An arginine on one of the target's helices lies at the heart of this site, where an antibody meets it with acidic and aromatic side chains. The target is an AsnC/Lrp ligand binding domain-containing transcription regulator from unclassified Nitrososphaerota, possibly just one domain of that protein. All structures and binding outcomes here are computed, and none has been checked by experiment.

The target sequence: MPTAFVLIKCEEGEEPRIMRKLAGTDWVREVKPTVGHYDLLTKVASPSVEQLNEVIEEIHGHDKVRSTQVLLKMNEITEAA

The starting antibody Fv: VH: EVQLVESGGGLVQPGGSLRLSCAASGFSFDPYLMHWVRQAPGKGLEWLGEILPQYGVTDYADSVKGRFTISADTSKNTAYLQMNSLRAEDTAVYYCAREVFLEGGTLDFYWGQGTLVTVSS VL: DIQMTQSPSSLSASVGDRVTITCRASQDISKFFAWYQQKPGKAPKLLIYSATSLRSGVPSRFSGSGSGTDFTLTISSLQPEDFATYYCQQYYDNPFTFGQGTKVEIK

In silico complex, binder last:
């Protein structure tokens, strides 16, 4: 199953709302606070690479998300035929 | 298994102060939001506020803003509700609740058993 | 603030009955919606999250439906342990708000 981890930088003070909204997003498996430059770490896993890319774009487009950094995990990536 | 135990409730006079504690226990520390919710006798539920302990980010209901302060001590796995300028209408059972994001995107809320605060002369 | 209007305020039912409780939000809250059960002297217990998702360990006779503004809790065959007060809740935005509750009583 295609899997990625996404680091998220939030507007200050908006982390709880963003965490909650992400938890309701399809294919988002975990949302956790993190330390360092980024505020949140999310795990995303979907049936296809196309769906994986779509959900990553959805995360980036959330209101109050300032930036994202994608960390792609290459366990078992199923390419779209 | 996560358990939440509220403590510090009791009888207090109007205008007084009281600090409630919410002690969490379990085998692993997961990132989570902590909430305080109260229920006046015979009434419904009222959300009071939240804290994200790692960042100290808080928010409050208008009814308690300025009088109540939520804090946390992550080394003790404990959240606190400092209540000042207490009024009779603050009489309620006070619950803490833990908002947890589980594997698979599951949102879960675990509630403590509550602690009673009575504000009366 | 988002208002949650719950209906009915109380109902009487017998063991085995199908019970339906509704909740309406004052604005679109998508699926950021939960149902709770509370028994006297106990904390609320989460039954349904994300409007339709059954919490682990909750009996399959409980189900939730709806999205946006109109939400329904259904108990397909009421059991003796289901006599309680039920609350709806939105967690779309702060402050979190609850319905006023529905007391389910034995007939």
């Amino acid at each position: 199953m295609p899997t990625a981890f996404v680091l998220i930088k939030c507007e200050e003070g908006e982390e709880p709302r963003i965490m909650r909204k992400l938890a309701g997003t399809d294919w988002v498996r975990e949302v956790k606070p993190t330390v360092g430059h980024y505020d949140l770490l999310t795990k995303v896993a979907s049936p296809s690479v196309e769906q994986l890319n779509e959900v990553i774009e959805e995360i980036h487009g959330h209101d109050k998300v300032r930036s994202t950094q994608v960390l792609l995990k290459m366990n078992e990536i199923t390419e779209a035929a | 298994e996560v358990q939440l135990v509220e403590s510090g409730g009791g009888l207090v006079q109007p205008g007084g102060s009281l600090r409630l504690s919410c002690a969490a226990s379990g085998f692993s520390f997961d990132p989570y939001l902590m909430h305080w919710v109260r229920q006046a006798p015979g009434k419904g539920l009222e959300w009071l506020g939240e804290i994200l302990p790692q960042y100290g980010v808080t928010d409050y209901a208008d009814s308690v803003k300025g009088r109540f302060t939520i804090s946390a001590d992550t080394s003790k796995n404990t959240a606190y509700l400092q209540m000042n300028s207490l009024r009779a209408e603050d009489t309620a059972v006070y619950y803490c609740a833990r908002e947890v994001f589980l594997e698979g995107g599951t949102l879960d809320f675990y509630w403590g058993q509550g602690t009673l605060v009575t504000v009366s002369s | 603030d988002i208002q949650m209007t719950q209906s009915p305020s109380s109902l009487s039912a017998s063991v085995g009955d199908r019970v339906t409780i509704t909740c309406r939000a004052s604005q679109d809250i998508s699926k950021f919606f939960a149902w709770y059960q509370q028994k006297p002297g106990k904390a609320p217990k989460l039954l349904i999250y994300s409007a339709t998702s059954l919490r682990s360990g909750v009996p399959s006779r409980f189900s939730g439906s709806g999205s946006g503004t109109d939400f329904t809790l259904t108990i397909s065959s009421l059991q003796p342990e289901d006599f309680a007060t039920y609350y709806c809740q939105q967690y779309y935005d702060n402050p979190f708000t609850f319905g006023q509750g529905t007391k389910v009583e034995i007939k």

Residues are numbered sequentially along each chain, with no antibody numbering scheme. The arginine is target R20, which forms salt bridges with heavy-chain E50 and E99. Its helix also presents P16, R17 and K21, while nearby strands supply R29, P33 and D39. Each variant is built on, and compared with, the best design so far, called the template.

The first variant makes light-chain N94→G in CDR-L3, where the asparagine only grazes target R17 and R20. Predicted affinity decreases, and the template stays. The glycine variant has no reliably modelled binding position, so its contacts cannot be read. Glycine may leave the loop too flexible.

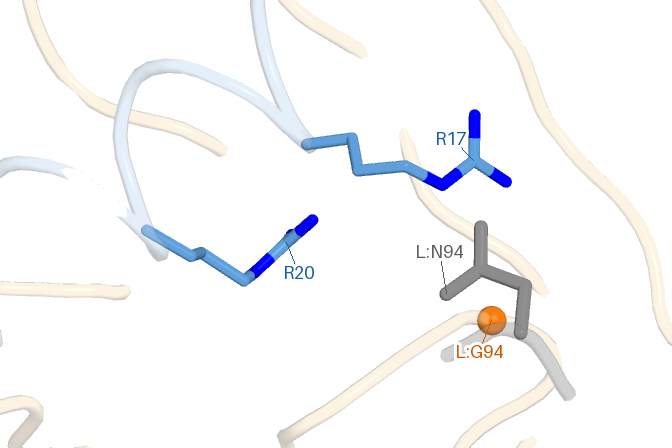
Light-chain N94→G beside target R17 and R20, with the old side chain gray, the new one orange and target residues blue. Each close-up shows one of several predicted models, with close polar atoms joined by dashes; the discussion ignores those that don't recur across predictions.

Next, light-chain N94→D is paired with heavy-chain Y55→K in CDR-H2, where the tyrosine hydrogen-bonds to the backbone of target T34 and D39. Predicted affinity increases sharply, and both changes enter the template. K55 keeps the T34 bond, lies against target P33 and forms a salt bridge with D39, while D94 pairs with target R17 and R20. Each supplies a complementary charge, which probably outweighs the bonds lost by heavy-chain Q54, E103 and G104, though their shares cannot be separated.

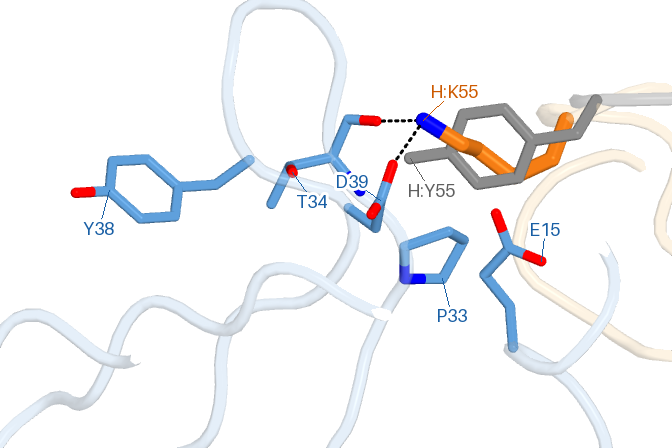
Heavy-chain Y55→K with target E15, P33, T34, Y38 and D39.

Heavy-chain L33→F in CDR-H1 and light-chain F96→Y alter residues resting on target P16 and R20, respectively. Predicted affinity holds steady, and neither is kept. F33 also reaches target M19 and R20, and Y96 hydrogen-bonds to R20, but light-chain D94 loses its salt bridge to that arginine. The gains and losses may cancel.

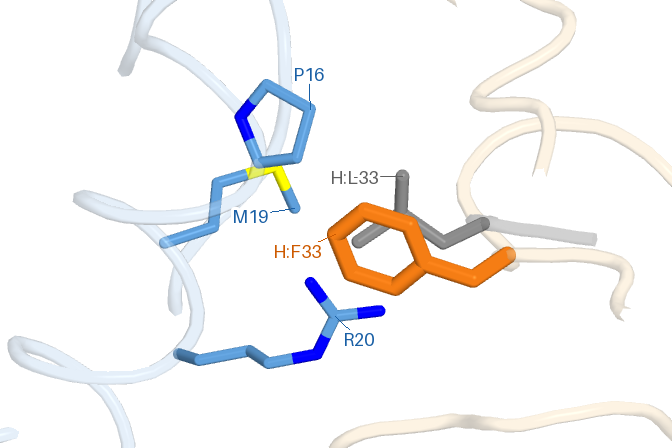
Heavy-chain L33→F with target P16, M19 and R20.

Another variant combines heavy-chain G104→E in CDR-H3 with light-chain Y91→Q. In this template the glycine brushes target V28 and R29, and the tyrosine brushes R20. With predicted affinity essentially unchanged, the template stands. Neither new residue holds a lasting target contact, and light-chain D94 again loses its bridge to R20. An acid placed near an arginine does not necessarily pair with it.

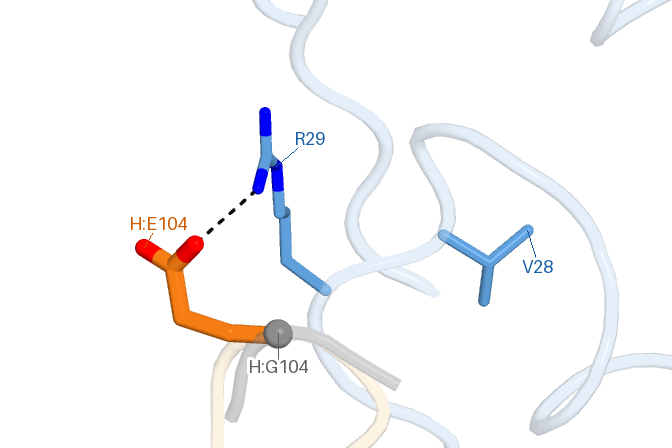
Heavy-chain G104→E near target V28 and R29.

Heavy-chain Q54→E alters a residue lying against target P33, and heavy-chain T106→S one with no persistent target contact. Predicted affinity stays level, and the pair is set aside. E54 rests on P33 as the glutamine did, its charge finding no partner, and S106 remains off the target.

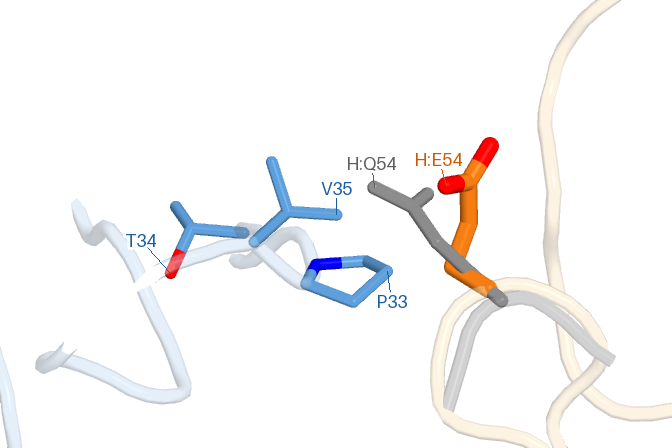
Heavy-chain Q54→E with target P33, T34 and V35.

Heavy-chain T106→S returns alongside light-chain F32→Y in CDR-L1, where the phenylalanine covers target K21 and G24. Predicted affinity increases, and both changes are carried forward. Y32 preserves the packing and adds a hydrogen bond to the K21 backbone. S106 still makes no steady contact, but in its loop heavy-chain G104 regains a backbone bond with target R29, and E103 settles against target E30 despite their like charges. The added hydroxyl is a plausible cause, although the serine could help through loop shape.

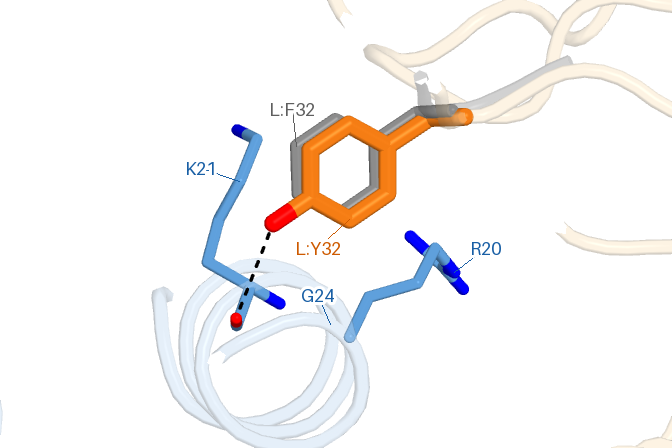
Light-chain F32→Y with target R20, K21 and G24.

Heavy-chain L33→M and K55→R replace the leucine on target P16 and the lysine that engages target P33, T34 and D39. The result is a decrease in predicted affinity, so both are dropped. M33 still touches P16, and R55 keeps the lysine's partners while adding a salt bridge to target E15. The contacts do not explain the decline.

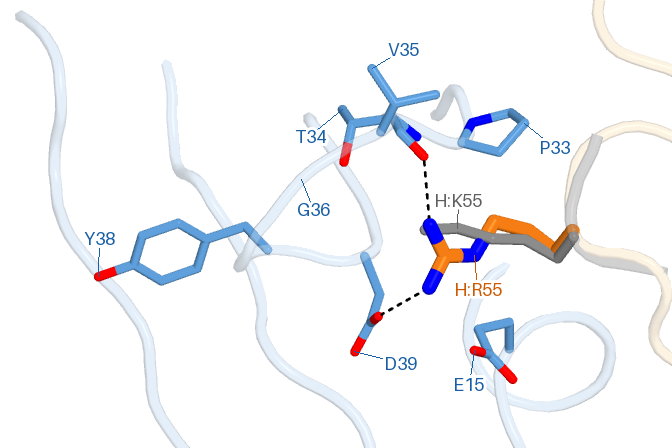
Heavy-chain K55→R with target E15, P33, T34, V35, G36, Y38 and D39.

Heavy-chain L52→W comes with light-chain Y92→W. The leucine sits on target P16 and M19, while the tyrosine lies along target K21 and bonds to it through its own backbone. Predicted affinity decreases, leaving the template in place. W92 repeats the tyrosine's contacts, and W52 spreads onto target E15, P33 and L40. Either bulky ring may fit awkwardly despite the broader coverage.

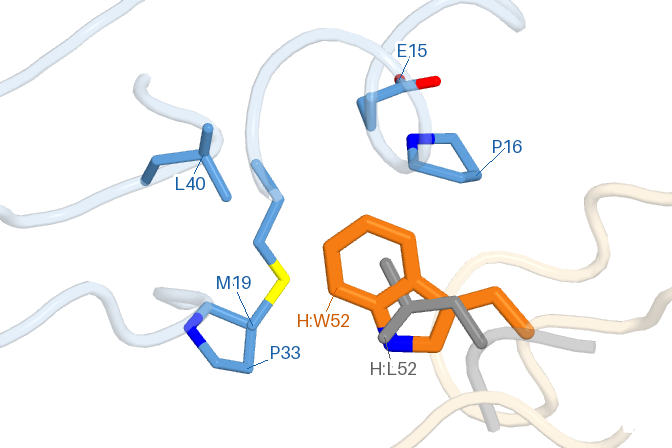
Heavy-chain L52→W with target E15, P16, M19, P33 and L40.

Heavy-chain K55→Y restores the starting residue in place of the lysine paired with target D39, while heavy-chain V57→T alters a valine touching target G13 and P16. A large decrease in predicted affinity follows, and neither change survives. Y55 bonds to the T34 and D39 backbone but cannot form the salt bridge, and the more polar T57 loses P16. Both losses may contribute.

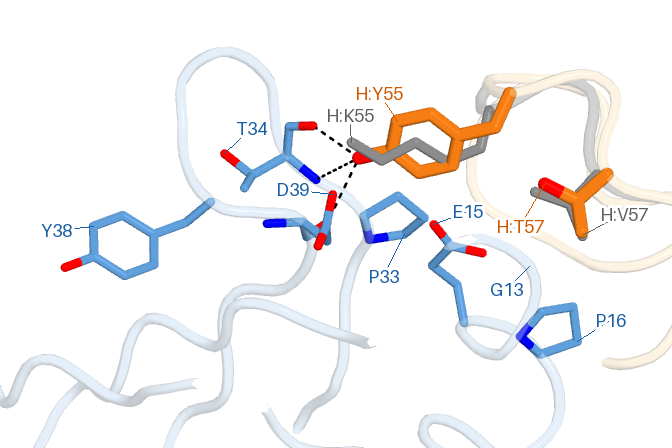
Heavy-chain K55→Y and V57→T with target G13, E15, P16, P33, T34, Y38 and D39.

Heavy-chain L33→I, made alone, revisits the leucine against target P16. Predicted affinity increases, and this variant becomes the template. Isoleucine touches the same proline, so no new partner accounts for the gain. Its branch close to the backbone may give a snugger fit or a steadier loop.

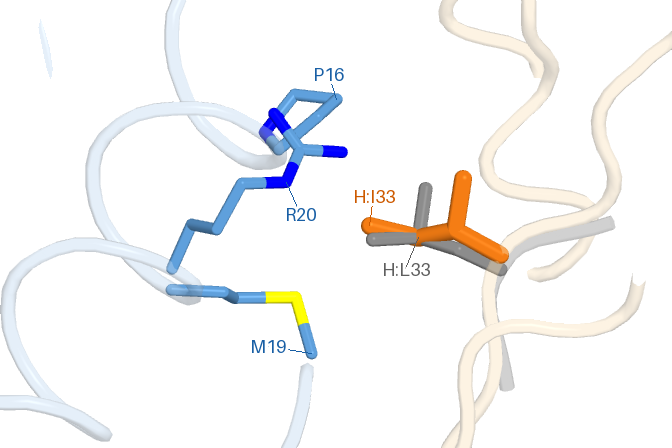
Heavy-chain L33→I with target P16, M19 and R20.

Heavy-chain L102→Y, at the fringe of target R29, accompanies light-chain Y92→F, on target K21. There is no appreciable shift in predicted affinity, and the template is retained. Y102 stays marginal, while F92 keeps both the packing and the backbone bond, suggesting that the hydroxyl at 92 is dispensable.

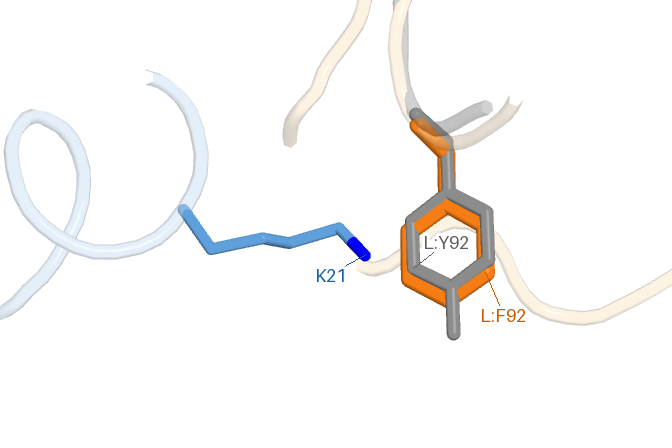
Light-chain Y92→F with target K21.

Heavy-chain K55→H again replaces the partner of target D39, this time with heavy-chain F101→W, whose original ring spans target M19, R20 and A23. Predicted affinity decreases, and the pair is discarded. H55 hydrogen-bonds to target E15 and the T34 backbone but, being mostly uncharged, makes no salt bridge. W101 retains only A23. Either loss could be responsible.

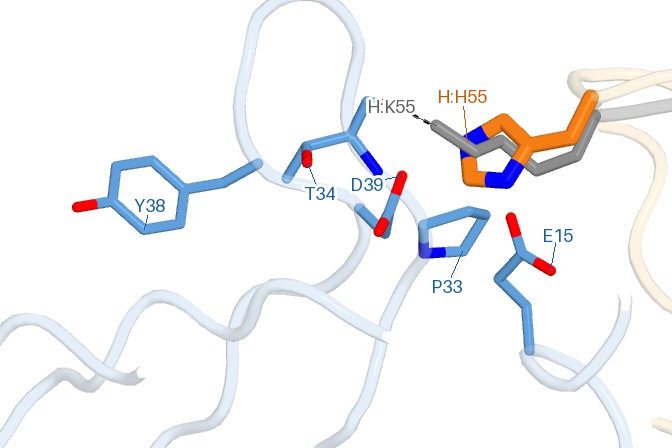
Heavy-chain K55→H with target E15, P33, T34, Y38 and D39.

Light-chain Y91→V changes a ring that, in the current template, rests against target R20. Here predicted affinity decreases, so tyrosine stays. Valine scarcely reaches the arginine, and heavy-chain E99 stops packing against it too. The ring may help seat R20, although the earlier variant with glutamine here, on a template where this contact was faint, showed no net cost.

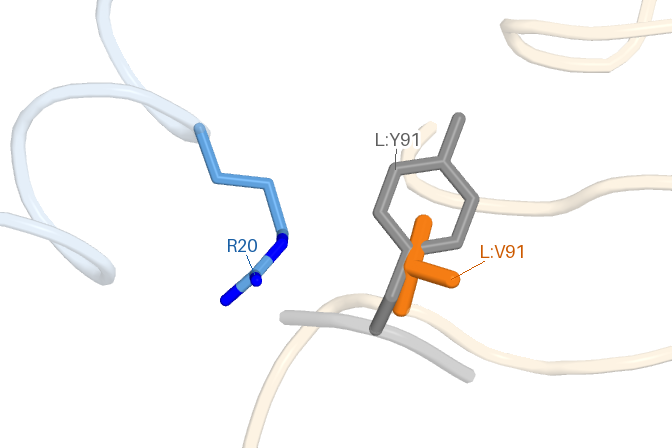
Light-chain Y91→V with target R20.

Heavy-chain E50→V substitutes an acid that forms a salt bridge with target R20. Predicted affinity decreases, and the glutamate remains. Valine makes no stable target contact, and nearby heavy-chain I33 slips from target P16 to M19. The salt bridge probably both offsets the arginine's charge and aligns the surrounding packing.

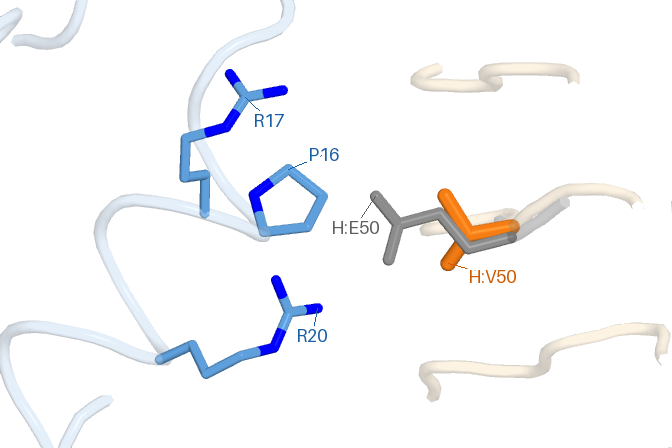
Heavy-chain E50→V with target P16, R17 and R20.

Light-chain F96→L exchanges another ring lying against target R20. This brings a decrease in predicted affinity, and the template is unaltered. Leucine still touches R20, so the difference may lie in the kind of contact: an aromatic face can attract arginine's positive charge as an aliphatic chain cannot. That would also fit the tolerance of the earlier tyrosine variant.

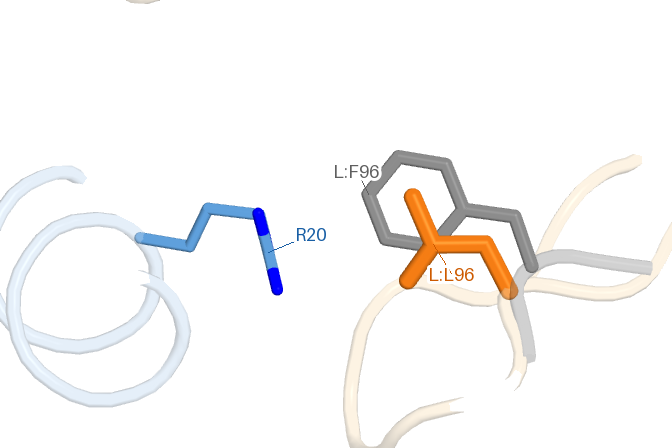
Light-chain F96→L with target R20.

Heavy-chain F101→M replaces the ring over target M19, R20 and A23, and light-chain Y32→H the ring over target K21 and G24. Predicted affinity decreases, and neither is adopted. M101 keeps A23 but trades M19 and R20 for target E30 and V31, while H32 retains only G24. Both loosen their hold on the helix, a likely shared cause.

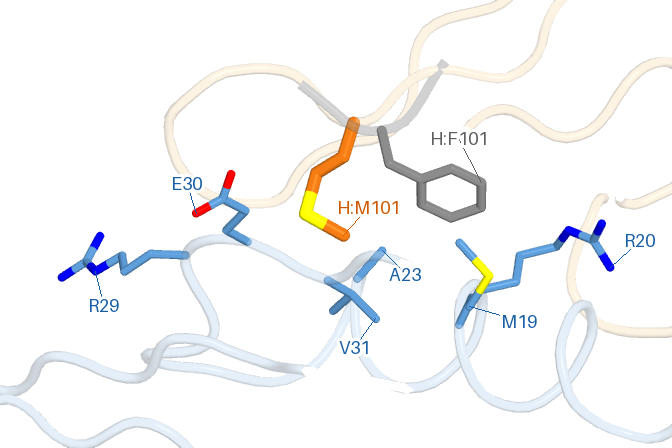
Heavy-chain F101→M with target M19, R20, A23, R29, E30 and V31.

The best design overall carries heavy-chain L33→I, Y55→K and T106→S with light-chain F32→Y and N94→D. Its interface is modelled with confidence, and its predicted affinity is far higher than that of the start.

The final sequence: VH: EVQLVESGGGLVQPGGSLRLSCAASGFSFDPYIMHWVRQAPGKGLEWLGEILPQKGVTDYADSVKGRFTISADTSKNTAYLQMNSLRAEDTAVYYCAREVFLEGGSLDFYWGQGTLVTVSS VL: DIQMTQSPSSLSASVGDRVTITCRASQDISKYFAWYQQKPGKAPKLLIYSATSLRSGVPSRFSGSGSGTDFTLTISSLQPEDFATYYCQQYYDDPFTFGQGTKVEIK

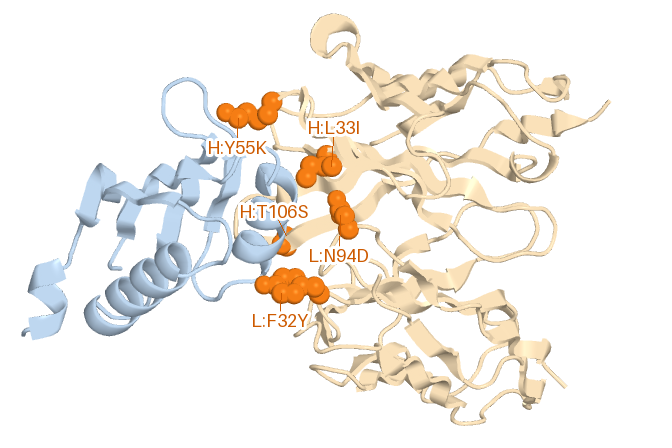
The whole final complex, with the target pale blue, the binder pale orange and the side chains that differ from the start as orange spheres.

The predictions favor a binder that surrounds target R20 with acids and aromatic rings. Heavy-chain E50 and E99 and light-chain D94 supply the charge, with D94 and heavy-chain D59 also engaging target R17. Light-chain Y91 and F96 and heavy-chain F101 supply the rings. Single changes support E50, Y91 and F96 most directly.

Around target P16, the favored side chains are moderately sized and hydrophobic: isoleucine at heavy-chain 33, leucine at 52 and valine at 57. Lysine at heavy-chain 55 suits target D39, and tyrosine at light-chain 32 suits the K21 backbone, though both preferences rest on paired changes. Heavy-chain G104 and G105 hold target R29 through backbone bonds.

The predictions argue against removing the acid at heavy-chain 50, making the light-chain rings beside R20 aliphatic, or putting glycine at light-chain 94. The variants that add tryptophan also fare worse, and extra contacts alone are no guarantee of higher predicted affinity.